# Fitting an antibody to the helices and loops of cyclic AMP receptor protein

How do you grip a surface that is oily in one spot and polar in the next? Our site on the cyclic AMP receptor protein of Gammaproteobacteria mixes leucine and methionine with amides, acids and exposed backbone. An antibody Fv has to cover the greasy parts while replacing the hydrogen bonds that the polar parts make with water.

All structures and binding changes here are computational predictions, not observations.

Target sequence: MTLPGRIAQTLLNLAKQPDAMTHPDGMQIKITRQEIGQIVGCSRETVGRILKMLEDQNLISAHGKTIVVYGTR

Starting antibody: VH: EVQLQQSGPELEKPGASVKISCKASGYIFDTDSFNWVKQSNGKSLEWIGNIILIVDYTSYNQKFKGRATLTVDKSSSTAYMQLKSLTSEDSAVYYCARKEYYGSSPSYWGQGTTLTVSS VL: DIQMTQSPASLSASVGETVTITCRASKNIHKRLAWYQQKQGKSPQLLVYNADNLLEGVPSRFSGSGSGTQFSLKINSLQPEDFGSYYCQHNFKPPLTFGGGTKLEIK

Numbering runs sequentially along each chain, without an antibody numbering scheme. Each variant is built from and compared with the parent sequence, meaning the best design so far.

## The heavy loops and light CDR-L3

Is there any binding penalty from heavy V55W + Y57T? In CDR-H2, V55 rests against target A8, Q9 and L12. Y57 covers target L12, L59 and T72 and hydrogen-bonds to the backbone of target Y70 and T72.

Prediction: Yes, a large one. No reliable bound structure emerges. Tryptophan may crowd the helix, or threonine may fall short of the loop.

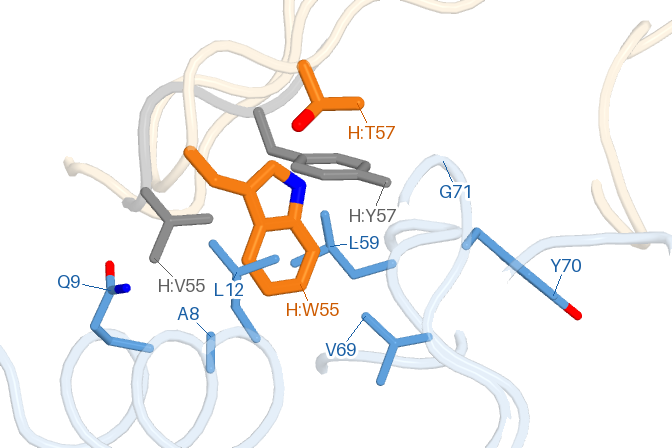
Heavy V55W + Y57T near target A8, L12 and Y70, with old side chains gray, new ones orange and target residues blue. Here and below, any dashes link polar atoms that lie close in one sampled model; the description keeps to bonds found in a majority of the models.

Is heavy Y101F + Y102F + light L96M worth making? Both CDR-H3 tyrosines touch target M53, Y101 also meets target Q57, and light L96 leans on target N58.

Prediction: Probably not; binding falls sharply. The complex cannot be placed with confidence, so contacts offer no explanation for the failure of these conservative substitutions.

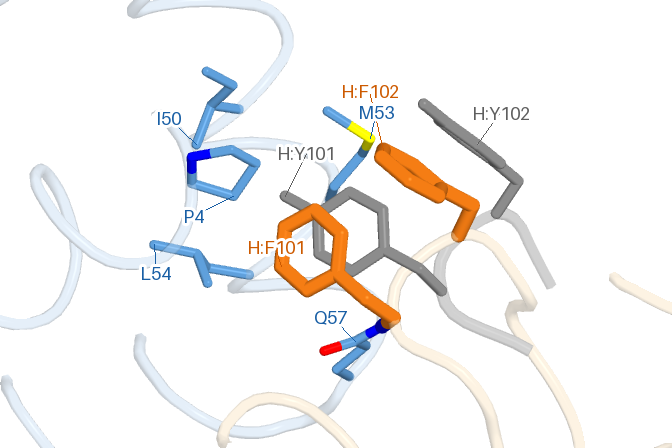
Heavy Y101F + Y102F near target M53 and Q57.

Does heavy I54T + Y57R + Y102R strengthen binding? I54 sits against target P4 and G5, Y57 spans target L12 through to T72, and Y102 touches target M53.

Prediction: No, binding weakens. On the target, threonine loses G5, heavy R57 loses T72 and heavy R102 lets go of M53. Lost packing probably outweighs the few contacts gained elsewhere.

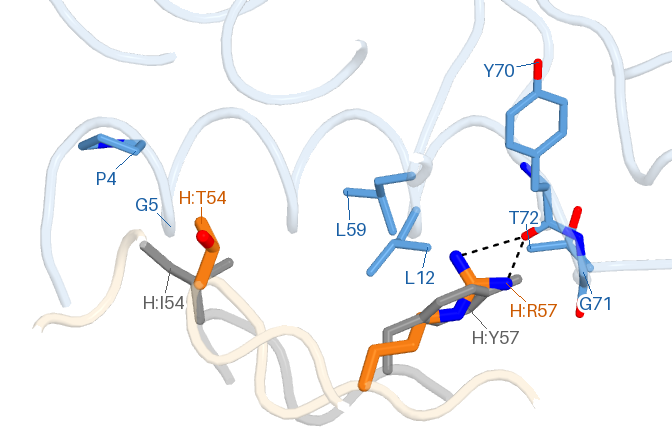
Heavy I54T + Y57R near target P4, G5, L59 and Y70.

Should heavy T31K + V55P + light K93R keep, gain or lose binding? Heavy T31 makes a backbone hydrogen bond with target Q57, heavy V55 lies on the helix around target A8, and light K93 forms a salt bridge with target D25.

Prediction: It likely loses a great deal. No convincing pose remains. Proline could distort CDR-H2, though either of the other substitutions could be responsible.

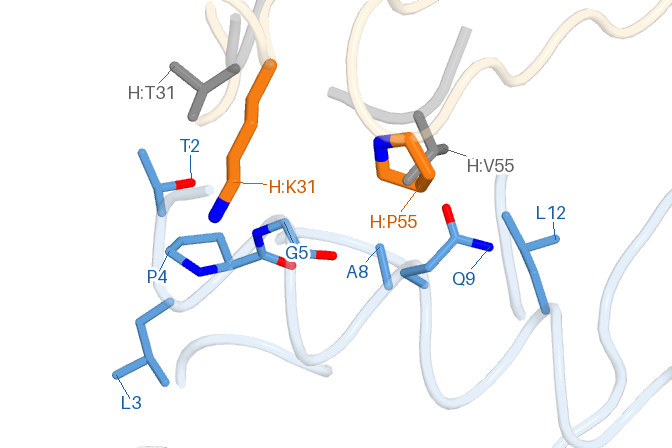
Heavy T31K + V55P near target P4, A8 and Q9, with the variant laid onto the earlier design's pose.

## The rim and the Q57 region

Is heavy D30E expected to be worse at binding than the parent sequence? This CDR-H1 aspartate has no lasting contact with the target.

Prediction: No, it's better. Glutamate touches and hydrogen-bonds to target T2. The charge is unchanged, so the extra methylene probably supplies the reach. D30E joins the parent sequence.

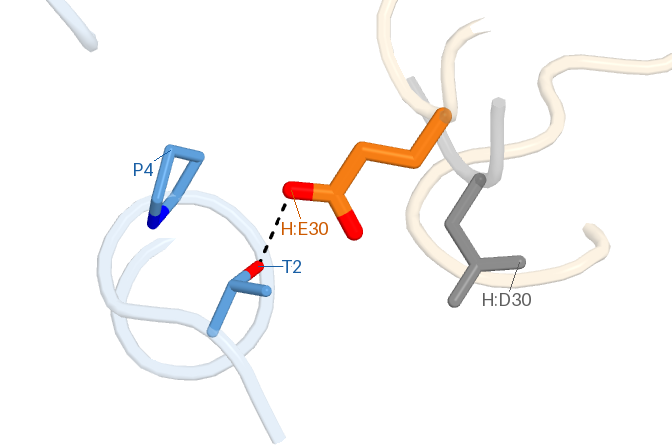
Heavy D30E near target T2 and P4.

Does heavy I52Q + E100D + light F92L carry a binding penalty? Heavy I52 nestles against target Q57 and L59. Heavy E100 only grazes target Q57, as light F92 does target N58 and Y70.

Prediction: Yes, a steep one. Glutamine and aspartate each hydrogen-bond with target Q57, but heavy position 52 stops covering target L59, and packing on target L12 and N58 slips. New polar bonds may be poor compensation for lost nonpolar contact.

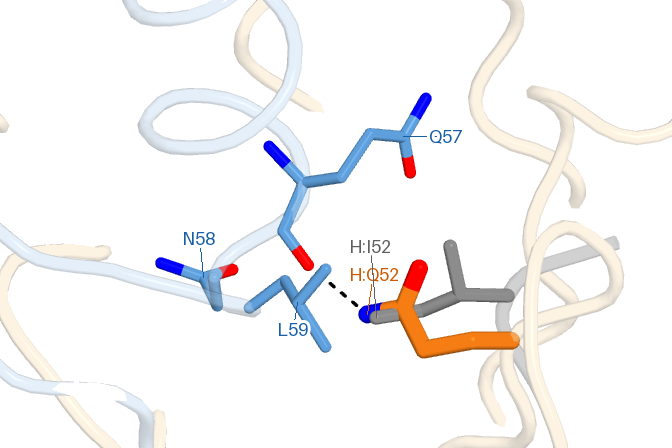
Heavy I52Q near target Q57, N58 and L59.

Is heavy T58A + S104R worth a try? Neither original residue, in CDR-H2 and CDR-H3 respectively, steadily touches the target.

Prediction: Probably, yes; binding improves. Arginine forms a salt bridge with target D56, despite nearby target K52, and heavy N50 gains a bond to the target Q57 backbone. Alanine makes no steady contact. Both substitutions are carried forward, with the credit unresolved.

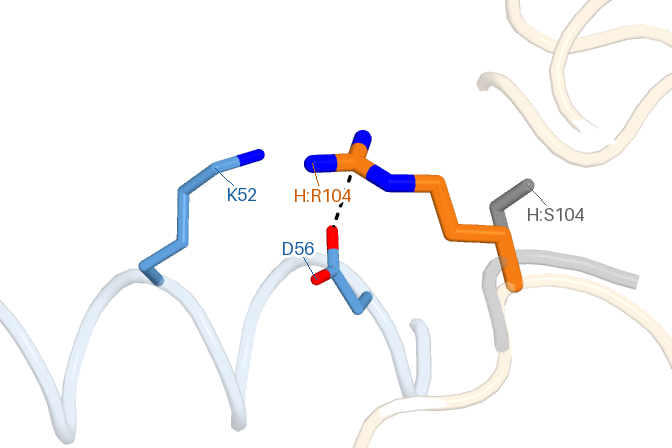
Heavy S104R near target K52 and D56.

Does heavy R104N + light N91S tighten binding? Heavy R104 pairs with target D56, and light N91 makes a backbone hydrogen bond with target N58.

Prediction: No, it stays about the same. Serine keeps the backbone bond, while asparagine merely brushes target D56. The salt bridge seems to be worth little, perhaps because target K52 repels the arginine. The parent sequence stands.

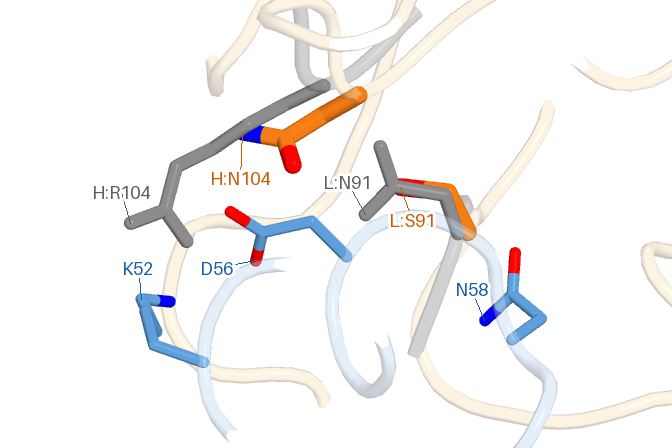
Heavy R104N + light N91S near target K52, D56 and N58.

Will heavy I52L + R104G + S107A keep, gain or lose binding? I52 contacts target Q57 and L59, R104 pairs with target D56, and S107 has no regular target partner.

Prediction: It likely keeps it. Leucine preserves both contacts, as suits a similar hydrophobic side chain, and the salt bridge again looks dispensable. Nothing is carried forward.

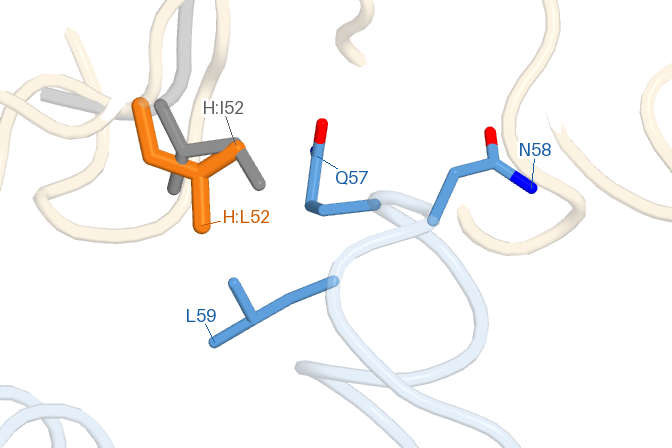
Heavy I52L near target Q57, N58 and L59.

## CDR-H2 and CDR-H3

Is heavy I52P + I54V + Y57V predicted to bind worse than the parent sequence? I52 covers target Q57 and L59, I54 covers target P4 and G5, and Y57 combines packing with backbone bonds to target Y70, G71 and T72.

Prediction: Yes, much worse. Proline retains only target L59, heavy V54 only target P4, and heavy V57 hardly reaches target L12. Hydrophobicity without enough reach appears insufficient.

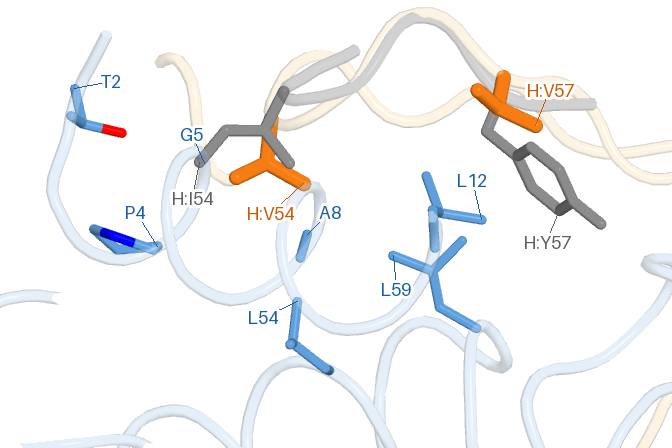
Heavy I54V + Y57V near target P4, G5, L12 and L59.

Any binding penalty from heavy K99T + Y101L + R104T? K99 hydrogen-bonds with target D56, Q57 and N58, Y101 touches target M53, and R104 pairs with target D56.

Prediction: Yes, a penalty. Leucine still meets target M53, but heavy T99 loses all three bonds. Since heavy position 104 has tolerated other replacements, the missing lysine is a plausible cause.

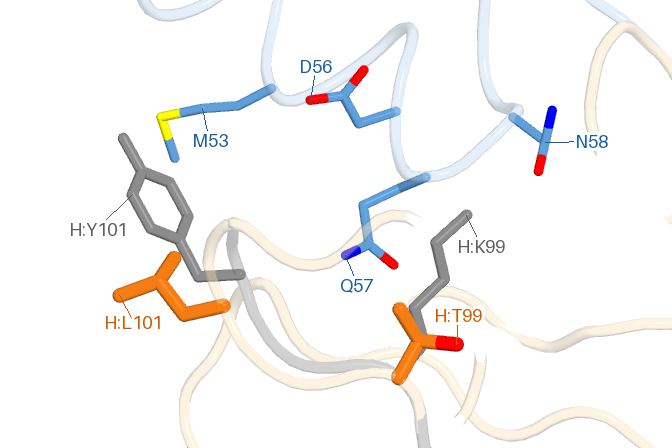
Heavy K99T + Y101L near target M53, D56, Q57 and N58.

## Around target N58 and Y70

Would light P94G be worthwhile? This CDR-L3 proline sits against target N58 and Y70.

Prediction: Probably not; binding drops steeply. This one substitution leaves no dependable pose. Glycine removes the ring and frees the backbone, so both packing and loop shape may suffer.

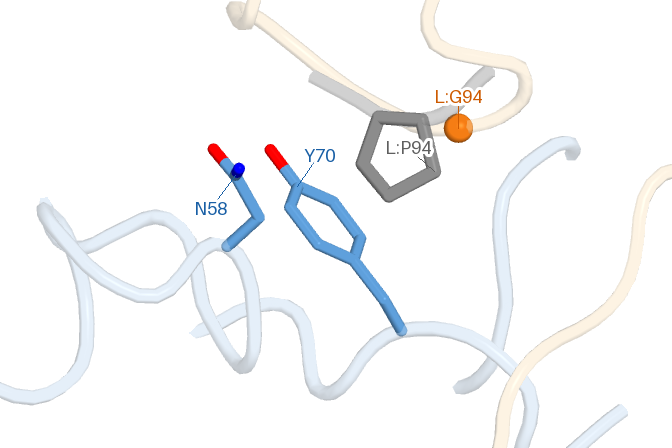
Light P94G near target N58 and Y70.

Does heavy I54N + K99Q strengthen binding? I54 lies on target P4 and G5, while K99 bonds with target D56, Q57 and N58.

Prediction: No, binding gets weaker. Asparagine leaves its patch and just skims target M1. Glutamine keeps the bonds to target D56 and Q57 but loses N58 and lacks lysine's charge. Either substitution could account for the decline.

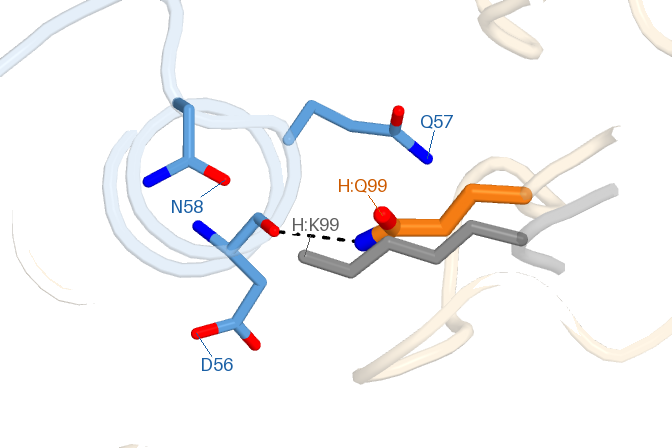
Heavy K99Q near target D56, Q57 and N58.

Is light K93H expected to keep, gain or lose binding? The lysine lies along target D25 and Y70 and forms a salt bridge with D25.

Prediction: It likely loses much of it. Histidine touches both residues, but the salt bridge disappears, as does heavy N50's bond to target Q57. A shorter, mostly neutral side chain seems a poor partner for this acid.

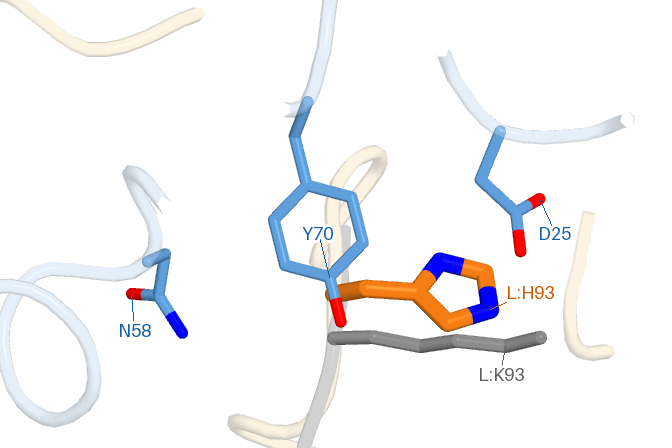
Light K93H near target D25, N58 and Y70.

## Where the heavy and light chains meet the target loops

Is heavy Y57H + Y101S + light F92Y modelled as a weaker binder than the parent sequence? Heavy Y57 covers target L12, L59 and T72 and bonds to the backbone from target Y70 to T72. Heavy Y101 touches target M53, and light F92 grazes target N58 and Y70.

Prediction: No, it's far stronger. Histidine keeps target L12, L59 and the Y70 backbone bond, and now lies against target G71. Heavy framework residue K65 gains a bond to the target R73 backbone, while serine and tyrosine keep their predecessors' contacts. A smaller ring may let the heavy chain settle closer, but the contacts neither explain so large a gain nor single out one substitution. All three enter the parent sequence.

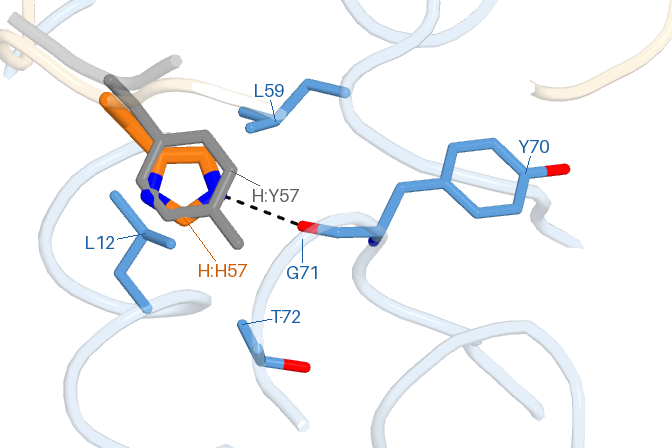
Heavy Y57H near target L12, L59, Y70 and G71.

Is there a binding cost to heavy L53V + light N91L? Heavy L53 has no steady target contact, and light N91 makes a backbone bond with target N58.

Prediction: None, and no bonus either. Leucine keeps the bond, as serine did, suggesting that the side chain matters little here. The parent sequence is unchanged.

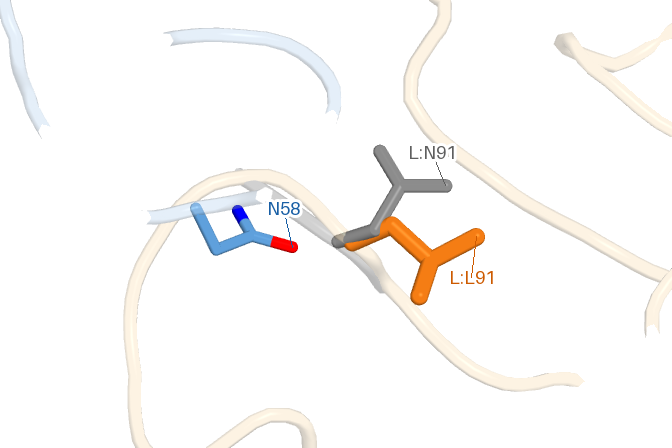
Light N91L near target N58.

Is heavy K99I worth making? The lysine rests on target Q57, hydrogen-bonds with it and also bonds to the target D56 backbone.

Prediction: Probably not; binding falls. Isoleucine keeps the target Q57 contacts but cannot donate a side-chain hydrogen bond to target D56. Light R32 also loses its hold on target E55 and D56, so the lysine may support a wider polar network.

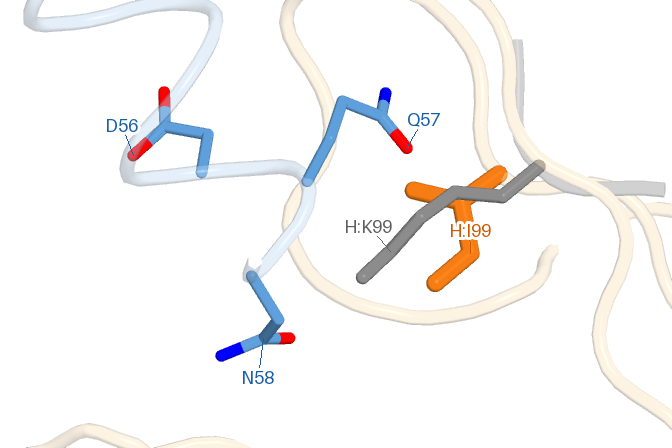
Heavy K99I near target D56, Q57 and N58.

## What this target wants

The best design carries heavy D30E + Y57H + T58A + Y101S + S104R and light F92Y. It is predicted to bind far better than the start, with a confidently modelled interface.

Final antibody: VH: EVQLQQSGPELEKPGASVKISCKASGYIFETDSFNWVKQSNGKSLEWIGNIILIVDHASYNQKFKGRATLTVDKSSSTAYMQLKSLTSEDSAVYYCARKESYGRSPSYWGQGTTLTVSS VL: DIQMTQSPASLSASVGETVTITCRASKNIHKRLAWYQQKQGKSPQLLVYNADNLLEGVPSRFSGSGSGTQFSLKINSLQPEDFGSYYCQHNYKPPLTFGGGTKLEIK

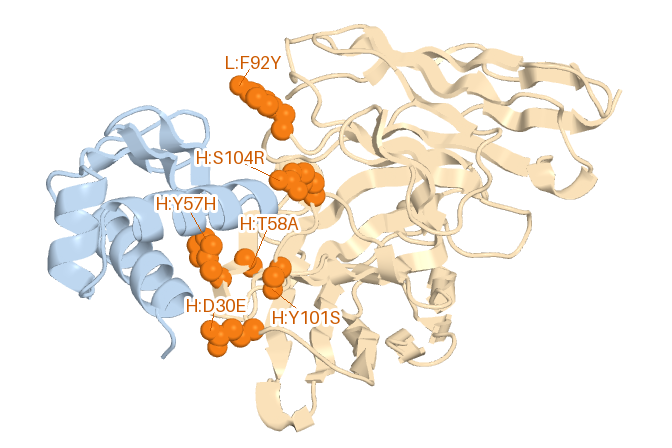
The whole final complex, with the target pale blue, the binder pale orange and side chains that differ from the start as orange spheres.

Single substitutions give the clearest guidance. The predictions favor glutamate at heavy 30 to reach target T2, lysine at heavy 99 beside target D56 and Q57, a long positive side chain at light 93 for target D25, and proline at light 94 against target N58 and Y70.

Combined substitutions suggest, less firmly, keeping CDR-H2 nonpolar where it meets target G5, A8, L12 and L59: isoleucine or leucine at heavy 52, isoleucine at 54 and valine at 55. Heavy 57 seems to suit a ring that can both pack and hydrogen-bond to the target Y70 backbone, with histidine in the best design. Heavy 101 can be as small as serine, and heavy 104 and light 91 appear forgiving.

The predictions argue against removing either lysine's charge, loosening light CDR-L3 with glycine, or trading CDR-H2's packing for polar or much shorter side chains.